Side-chain replacements in a nanobody against YoeB

The target is the putative mRNA interferase YoeB from Longimicrobium: MEKKPGRTRSGEDAAESPVIDRALIEKRFRMDLLFWISTEPRTALRILKLVEEVIRTPFHGQGKPEALRHDQRGVWARRITEEHRLTYYFVSRQICFAAARYHYR

The starting nanobody, numbered sequentially along the chain, is: QVQLQESGGGLVQPGGSLRLSCAASGLTFSDYIMSWYRQAPGKERELVATTFVGSGFTQYADSVKGRFTISRDNAKNTVSLQMNSLKPEDTAVYYCNLFLLRDSRLTHYWGQGTQVTVSS

In silico complex, binder last:
Amino acid sequence: MEKKPGRTRSGEDAAESPVIDRALIEKRFRMDLLFWISTEPRTALRILKLVEEVIRTPFHGQGKPEALRHDQRGVWARRITEEHRLTYYFVSRQICFAAARYHYR
Amino acid sequence: QVQLQESGGGLVQPGGSLRLSCAASGLTFSDYIMSWYRQAPGKERELVATTFVGSGFTQYADSVKGRFTISRDNAKNTVSLQMNSLKPEDTAVYYCNLFLLRDSRLTHYWGQGTQVTVSS
């Protein structure tokens, strides 16, 4: 699979500029993120950094990426803190973020 | 469609200042997060500053705290990064980023980037 290096954009016209990365989210993830934004913004910021990294490199990076066991086969997790996990999975070549609070069940 | 327009990059001497701006157009909602990232040649892209629209929460990378200030003009949907006491290690392409949450989707929008060069 082709690696995507960082972009060099000096002097370019803005007309074609936006690079869009997209992911799906479950309702649980949205509610978890809004919870962190309102109660502990530094944790929300860490979640956003992990989300950006997961989109770029889903299987490697911070937070000890790990594939979950049989009942949650196909789900991946990253550590947000000792108590909380960012979980995500793939559907039709897109990433879907499932949760960002608590340890998985 | 959401579009991001960056401006304000350039060449500056160490100790100098620059002010970057990012204007967002096409937004119909205020549930979004605007950030500045930067990427130097051969290095990974790194988060520099973030503001949560609505709450006003701001956060900075440790390397820029006290020197950079992110601010927002609500009327113009513009986010700025005031960069003071610039150092050669601040040399990078700076990208505006918008993180938009919707019911079932999130989307990153990236600007084209603007070059900041601190020459010593």
């Amino acid at each position: 699979m082709e690696k995507k290096p960082g972009r060099t954009r000096s002097g370019e016209d803005a007309a074609e500029s936006p690079v869009i990365d997209r992911a799906l989210i479950e309702k649980r993830f949205r509610m978890d993120l809004l919870f962190w934004i309102s109660t502990e913004p530094r944790t929300a910021l860490r979640i956003l950094k992990l989300v950006e990294e997961v989109i770029r490199t889903p299987f490697h990076g911070q937070g000890k990426p790990e594939a979950l066991r049989h009942d949650q086969r196909g789900v991946w997790a990253r550590r947000i803190t000792e108590e909380h996990r960012l979980t995500y999975y793939f559907v039709s070549r897109q990433i879907c973020f499932a949760a960002a609070r608590y340890h998985y069940r | 469609q959401v579009q991001l327009q960056e401006s304000g990059g350039g060449l500056v001497q160490p100790g100098g200042s620059l002010r970057l701006s990012c204007a967002a157009s096409g937004l119909t909602f205020s549930d979004y997060i605007m950030s500045w990232y930067r990427q130097a040649p051969g290095k990974e892209r790194e988060l520099v500053a973030t503001t949560f629209v609505g709450s006003g929460f701001t956060q900075y990378a440790d390397s820029v705290k006290g020197r950079f200030t992110i601010s927002r003009d609500n009327a113009k949907n513009t986010v700025s990064l005031q960069m003071n006491s610039l150092k050669p290690e601040d040399t990078a392409v700076y990208y505006c980023n918008l993180f938009l949450l919707r019911d079932s989707r999130l989307t990153h929008y990236w600007g084209q980037g603007t070059q900041v060069t601190v020459s010593s």

All structures and binding effects here come from prediction, so they are presumably reasonable guesses, but none was measured.

Relative to the starting design, R105Q was predicted to favor complex formation. In the binder's CDR3, Arg105 had only brushed the target's Arg22 to Ile25 stretch and Gln94, whereas Gln105 rested against Arg22. Removing a positive charge beside an arginine may have helped. The binder's Arg102 also gained a hydrogen bond involving the backbone with target Arg30, while its Leu106 reached Phe29 and its Trp110 reached Glu52. This variant became the current lead.

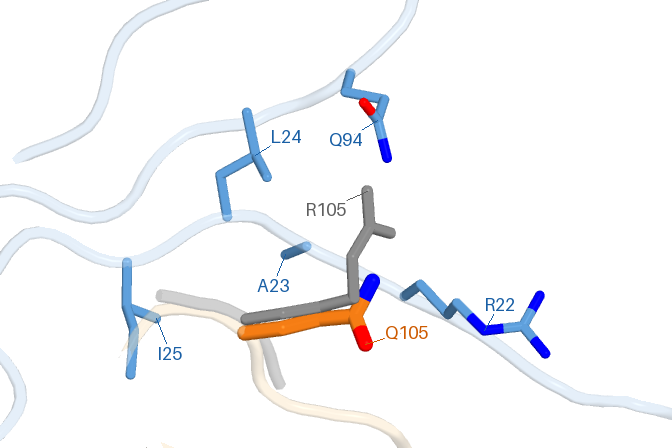
R105Q near target Arg22, Ala23, Leu24 and Ile25, with the old side chain gray, the new one orange and target residues blue. The close-ups each come from a single predicted structure, whose polar contacts are dashed; only those that persist from model to model count as bonds in the text.

Variant F52Y+L101M+L106E behaved as a severely compromised binder in the prediction and could not be placed reliably. Phe52 in CDR2 had contacted the target's Ile37, Ala44 and Leu45, and Leu101 in CDR3 its Arg30, Leu33 and Leu34. Leu106 had lain against target Ile25, Phe29 and Val51. A carboxylate in that greasy spot is a likely suspect, though the replacements were not separated.

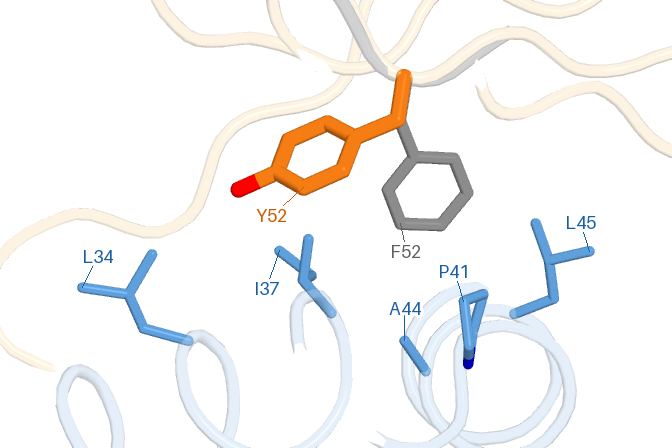
F52Y laid onto the earlier pose, near target Ile37, Ala44 and Leu45.

For L101N alone, the predicted verdict was strongly unfavorable, again without a dependable binding arrangement. Leu101 had covered the target's helical Leu33 and Leu34 along with Arg30. A short, polar amide is presumably a poor partner for that largely hydrocarbon surface.

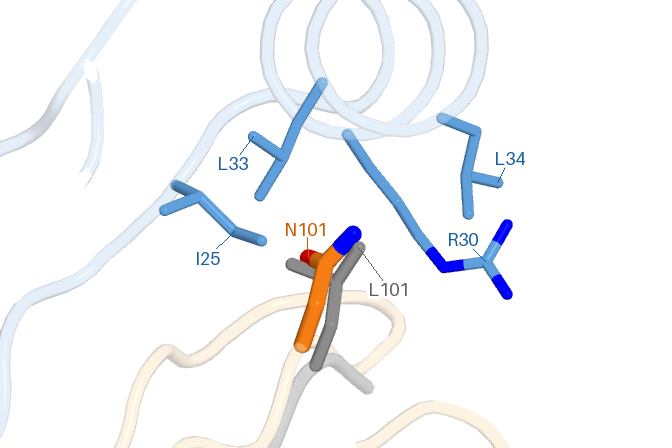
L101N near target Ile25, Arg30, Leu33 and Leu34.

The binder bearing F52D+F57S+D103G was expected to engage the target less tightly than the current lead. In CDR2, Asp52 kept only target Ile37, and Ser57 gave up the contact Phe57 had made with Pro41. Position 103 in CDR3 stayed marginal, while binder Leu101 and Leu106 lost Leu33 and Phe29, respectively. Removing both CDR2 rings probably left the hydrophobic helix face poorly covered, but neither loss can be singled out.

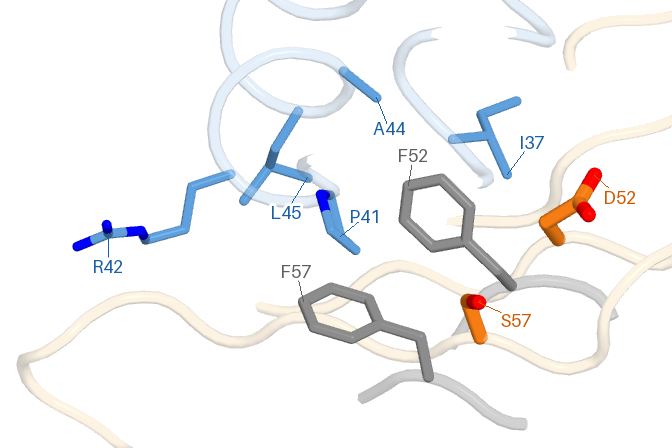
F52D and F57S near target Ile37, Pro41, Ala44 and Leu45.

Relative to the current lead, D103N seemed to leave predicted complex formation unaffected and was not kept. Both aspartate and asparagine only grazed the target's Ile25 and Arg30, so the charge apparently mattered little.

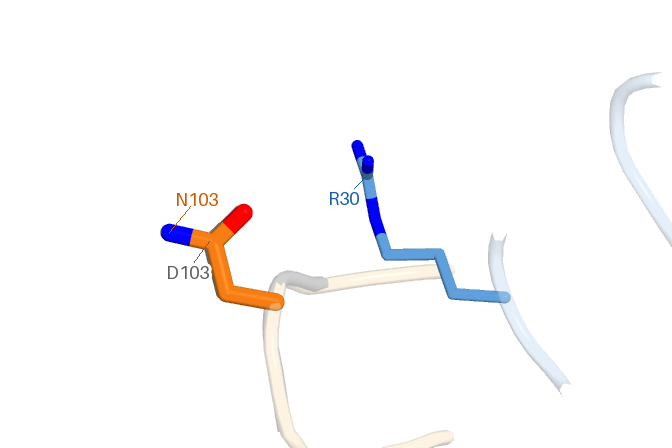
D103N near target Arg30.

Variant F52D+S104G+H108F was modelled as a greatly improved binder and became the current lead. In CDR3, His108 had lain against the target's Asp21 and Glu52. Phe108 kept the backbone hydrogen bond to Asp21 and the Glu52 contact, and extended onto Val51 and Ile55. Gly104 preserved the backbone bond that serine had made to target Ile25, while Asp52 surrendered nearly all of its predecessor's packing. In the binder's framework, Glu44 gained a salt bridge to Arg56 and Trp110 a hydrogen bond to Asp21. Better hydrophobic coverage at 108 is an appealing explanation, but all three replacements arrived together.

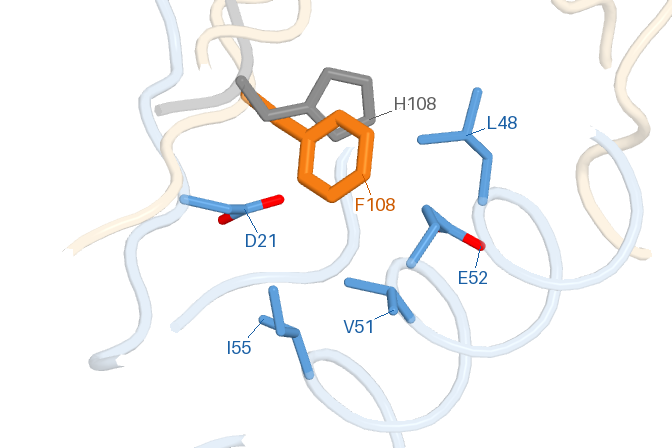
H108F near target Asp21, Val51, Glu52 and Ile55.

The computed verdict on S55G was favorable, and it joined the current lead. Ser55 in CDR2 had hardly met target Ile37, and Gly55 made no lasting contact. Nearby, however, binder Phe57 gained the target's Ala44 and Leu48, while binder Ile33 let go of Leu48. Glycine tolerates backbone angles that other residues find costly, so it may have let the loop seat its ring better.

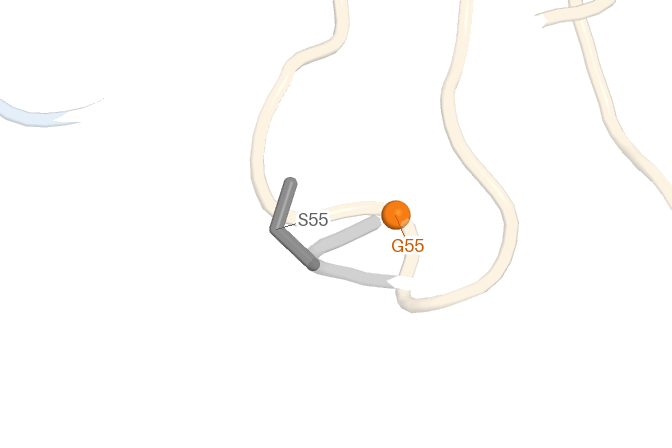
S55G with the old binder laid onto the new pose, and no target residue close enough to be drawn.

With F108G, the binder was predicted to hold the target less tightly than the current lead did. The backbone bond to target Asp21 survived, but the ring's packing against Asp21, Val51, Glu52 and Ile55 vanished. Binder Phe99 shifted from Leu33 toward Val51, evidently without making up the difference. The side chain at 108 thus appeared to contribute beyond the backbone pairing.

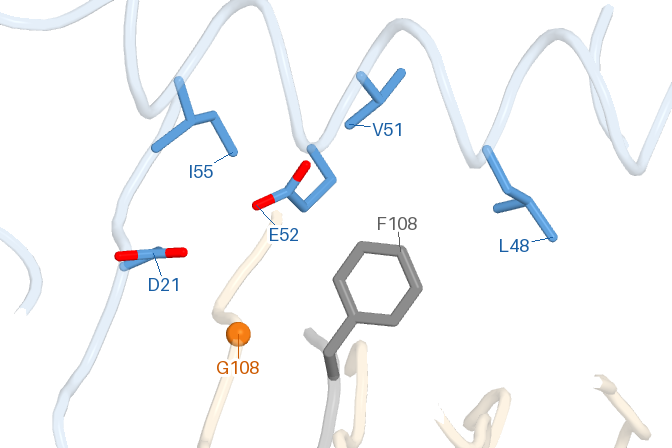
F108G near target Asp21, Val51, Glu52 and Ile55.

Against the current lead, D103S+Q105R+T107R strongly disfavored complex formation in the model. Asp103 had by now formed a salt bridge with target Arg30, which serine lost, and Arg105 only skimmed the target strand. Thr107 had rested on the target's Arg22, where Arg107 now brought like charges together. Repulsion is a plausible cause and would fit the earlier benefit of removing Arg105, although this variant did not isolate it.

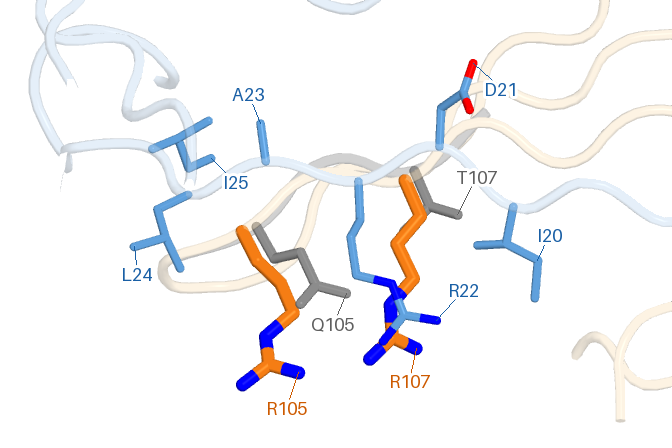
Q105R and T107R near the target strand from Ile20 to Ile25, including Arg22.

Variant F57Y came out as a much poorer binder in the prediction. Phe57 had fitted among the target's Ile37, Pro41, Ala44 and Leu48, whereas Tyr57 touched only Pro41 and Leu45. The binder's Leu47 and Gln59 also lost their contacts with Leu45 and Pro41, respectively. The added hydroxyl probably could not be accommodated in this nonpolar site, displacing the ring.

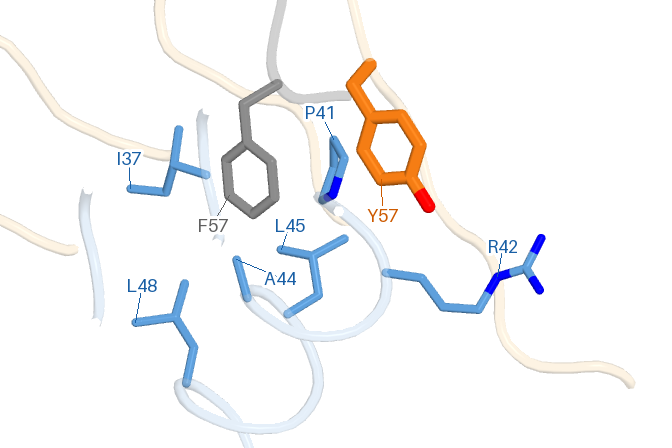
F57Y near target Ile37, Pro41, Ala44, Leu45 and Leu48.

Looking at F57L, the predicted verdict was unfavorable, though less so than for tyrosine. Leucine retained target Ile37 and Pro41 but missed Ala44 and Leu48. Being hydrophobic was apparently not enough without the reach of the phenyl ring.

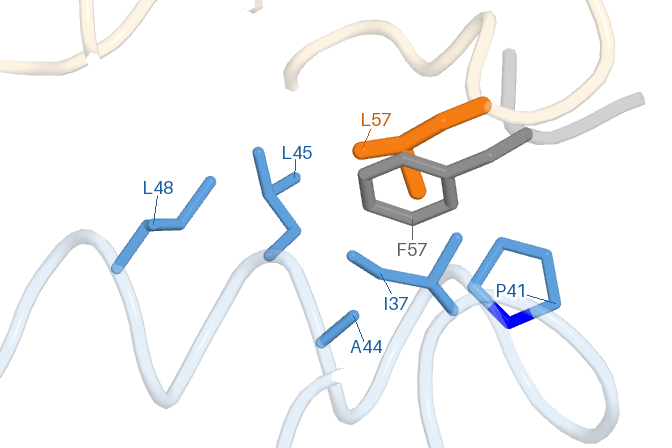
F57L near target Ile37, Pro41, Ala44 and Leu48.

The binder bearing F108L was computed to engage the target about as tightly as the current lead, which stayed in place. Leu108 kept the backbone bond and the packing on target Asp21, Glu52 and Ile55, giving up Val51. Binder Leu101 also shed Ile25, Arg30 and Leu34 at no evident cost. An aromatic ring therefore seemed optional at 108, provided a hydrophobic side chain reached Ile55.

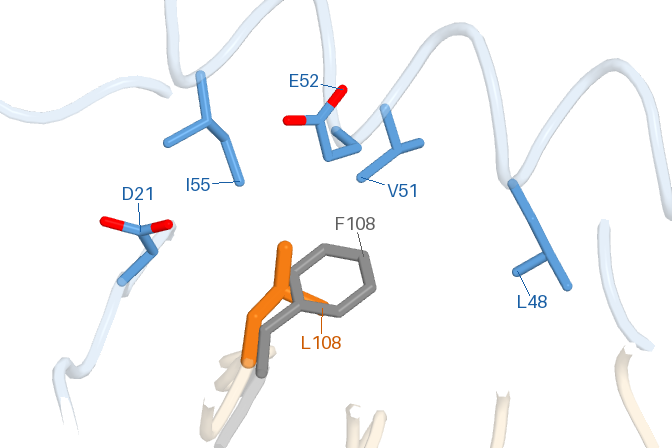
F108L near target Asp21, Val51, Glu52 and Ile55.

Compared with the current lead, F108K was predicted to disfavor complex formation heavily. Lysine kept the backbone bond and formed a salt bridge with target Glu52, but left Val51 and Ile55. The binder's Phe99 also lost Leu33, and the salt bridge to Arg30 passed from its Asp103 to its Asp31. The new ion pair presumably could not repay the lost packing and the cost of stripping water from a charge.

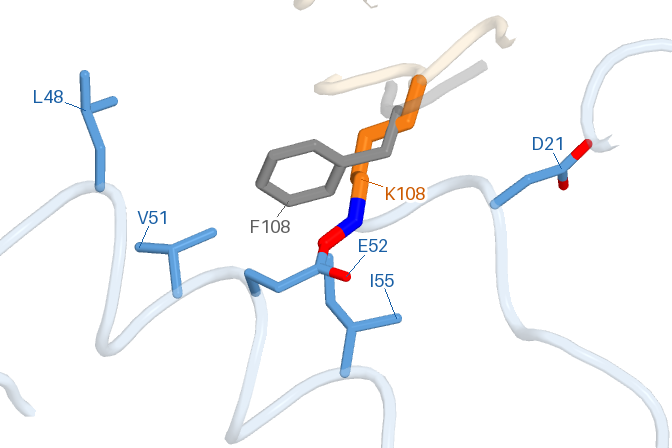
F108K near target Asp21, Val51, Glu52 and Ile55.

Variant F57V+F99V+L101M was modelled as a badly compromised binder. Val57 held only target Pro41, and Val99 in CDR3 lost the hold that Phe99 had on Leu33 and Leu48. Met101 retained leucine's partners, the target's Ile25, Arg30, Leu33 and Leu34. The contacts point more to the two shortened side chains than to methionine, though that remains an inference.

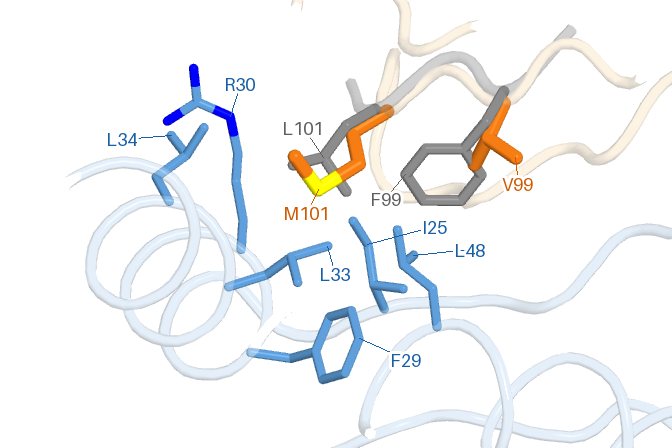
L101M and F99V near target Ile25, Arg30, Leu33, Leu34 and Leu48.

For F99Y+R102Q+L106W, the computed verdict was strongly unfavorable. Tyr99 kept target Leu48 but lost Leu33, and Gln102 dropped what had been only glancing contacts. Leu106 had nestled among the target's Ala23, Ile25, Phe29, Val51 and Phe97. Trp106 kept the backbone bond to Ala23 but moved its packing off Ala23 and Phe97 and onto Leu33 and Leu48, while binder Leu101 lost most of its partners. The bulky indole may have crowded its neighbors, although the hydroxyl at 99 could also have contributed.

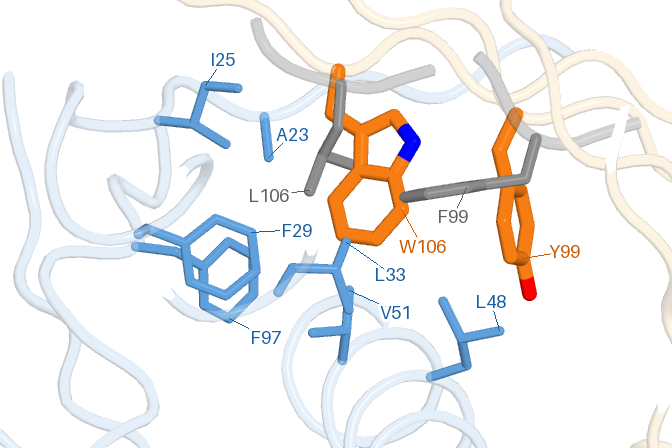
L106W and F99Y near target Ala23, Ile25, Phe29, Leu33, Leu48, Val51 and Phe97.

The binder carrying R102H+D103Q+F108L was expected to bind about as tightly as the current lead and was not adopted. Neither His102 nor Gln103 stayed in touch with the target, so the Asp103 salt bridge to Arg30 disappeared. Leu108 again reached target Ile55, while binder Leu101 lost much of its packing. Since F108L alone had also been neutral, positions 102 and 103 appeared to contribute little.

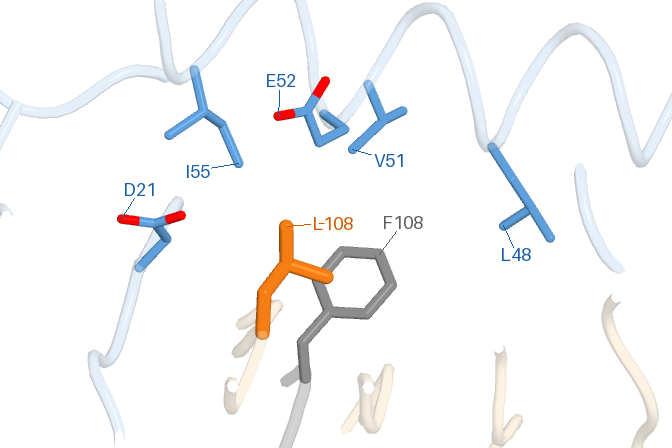
F108L near target Asp21, Leu48, Val51, Glu52 and Ile55.

Relative to the current lead, F57W+L106V+F108I sharply disfavored the predicted complex. Trp57 touched the same target residues as phenylalanine had. Val106, however, lost Phe29, Val51 and Phe97, and Ile108 packed only against Glu52, although both kept their backbone bonds. These beta-branched side chains probably failed to reach across from the target's strand to its helices, but a cost from tryptophan cannot be excluded.

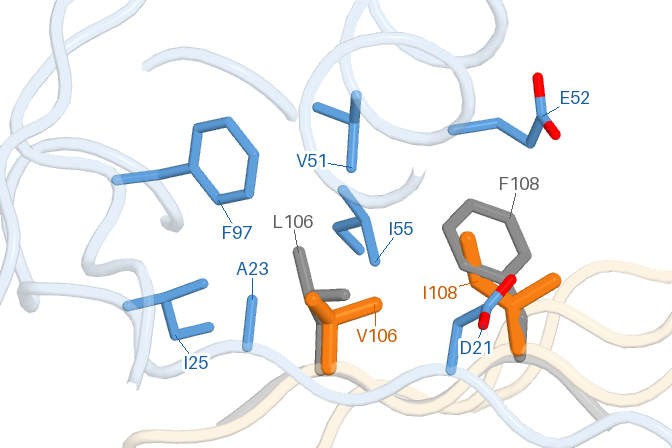
L106V and F108I near target Asp21, Ala23, Ile25, Val51, Glu52, Ile55 and Phe97.

Variant F99E+D103G+T107W was predicted to be a far weaker binder, with no trustworthy placement on the target. Previously, Phe99 had covered the target's Leu33 and Leu48, Asp103 had paired with Arg30, and Thr107 had rested on Arg22. A charge between two leucines is the most obvious chemical mismatch, but the individual effects could not be resolved.

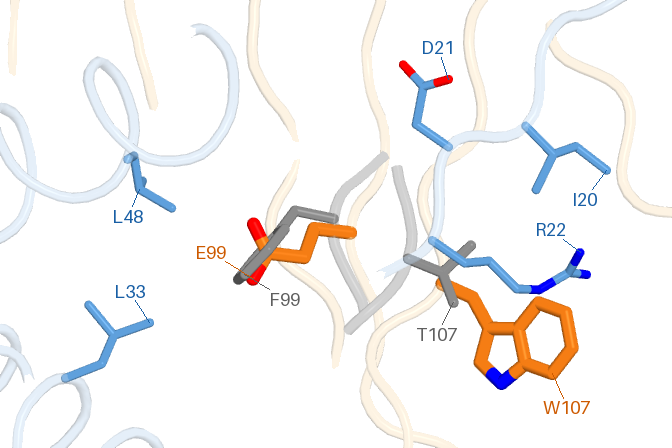
F99E and T107W laid onto the earlier pose, near target Arg22, Leu33 and Leu48.

The best design overall carried F52D+S55G+S104G+H108F+R105Q. It was predicted to bind far better than the starting nanobody, with a confidently modelled interface.

Its sequence is: QVQLQESGGGLVQPGGSLRLSCAASGLTFSDYIMSWYRQAPGKERELVATTDVGGGFTQYADSVKGRFTISRDNAKNTVSLQMNSLKPEDTAVYYCNLFLLRDGQLTFYWGQGTQVTVSS

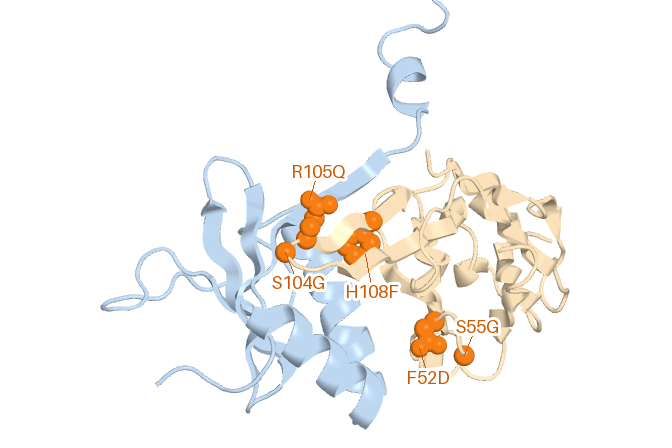
The whole final complex, with the target pale blue, the binder pale orange and side chains that differ from the start as orange spheres.

For this target, the predictions favor a binder that pairs its backbone with an exposed strand and covers the adjacent helices with well-fitted hydrophobic side chains. Binder positions 104, 106, 108 and 110 made the backbone bonds to target Ile25, Ala23, Asp21 and Val19. Position 108 did best with phenylalanine or leucine reaching Ile55, and position 57 with phenylalanine among Ile37, Pro41, Ala44 and Leu48, apparently helped by glycine at 55. Position 101 seems to need a nonpolar residue near Leu33 and Leu34. Phe99 and Leu106 look worth keeping, although they were only replaced in combinations. Framework salt bridges from Glu44, Arg45 and Asp62 to the target's Arg56, Glu52 and Arg42 were present but untested, while positions 102 and 103 looked tolerant.

The predictions argue against polar or charged groups on the hydrophobic patches, even a single hydroxyl at 57 or a lysine at 108 that gains a salt bridge. They also discourage side chains too short to span those patches, and positive charge at 105, and possibly 107, beside the target's Arg22.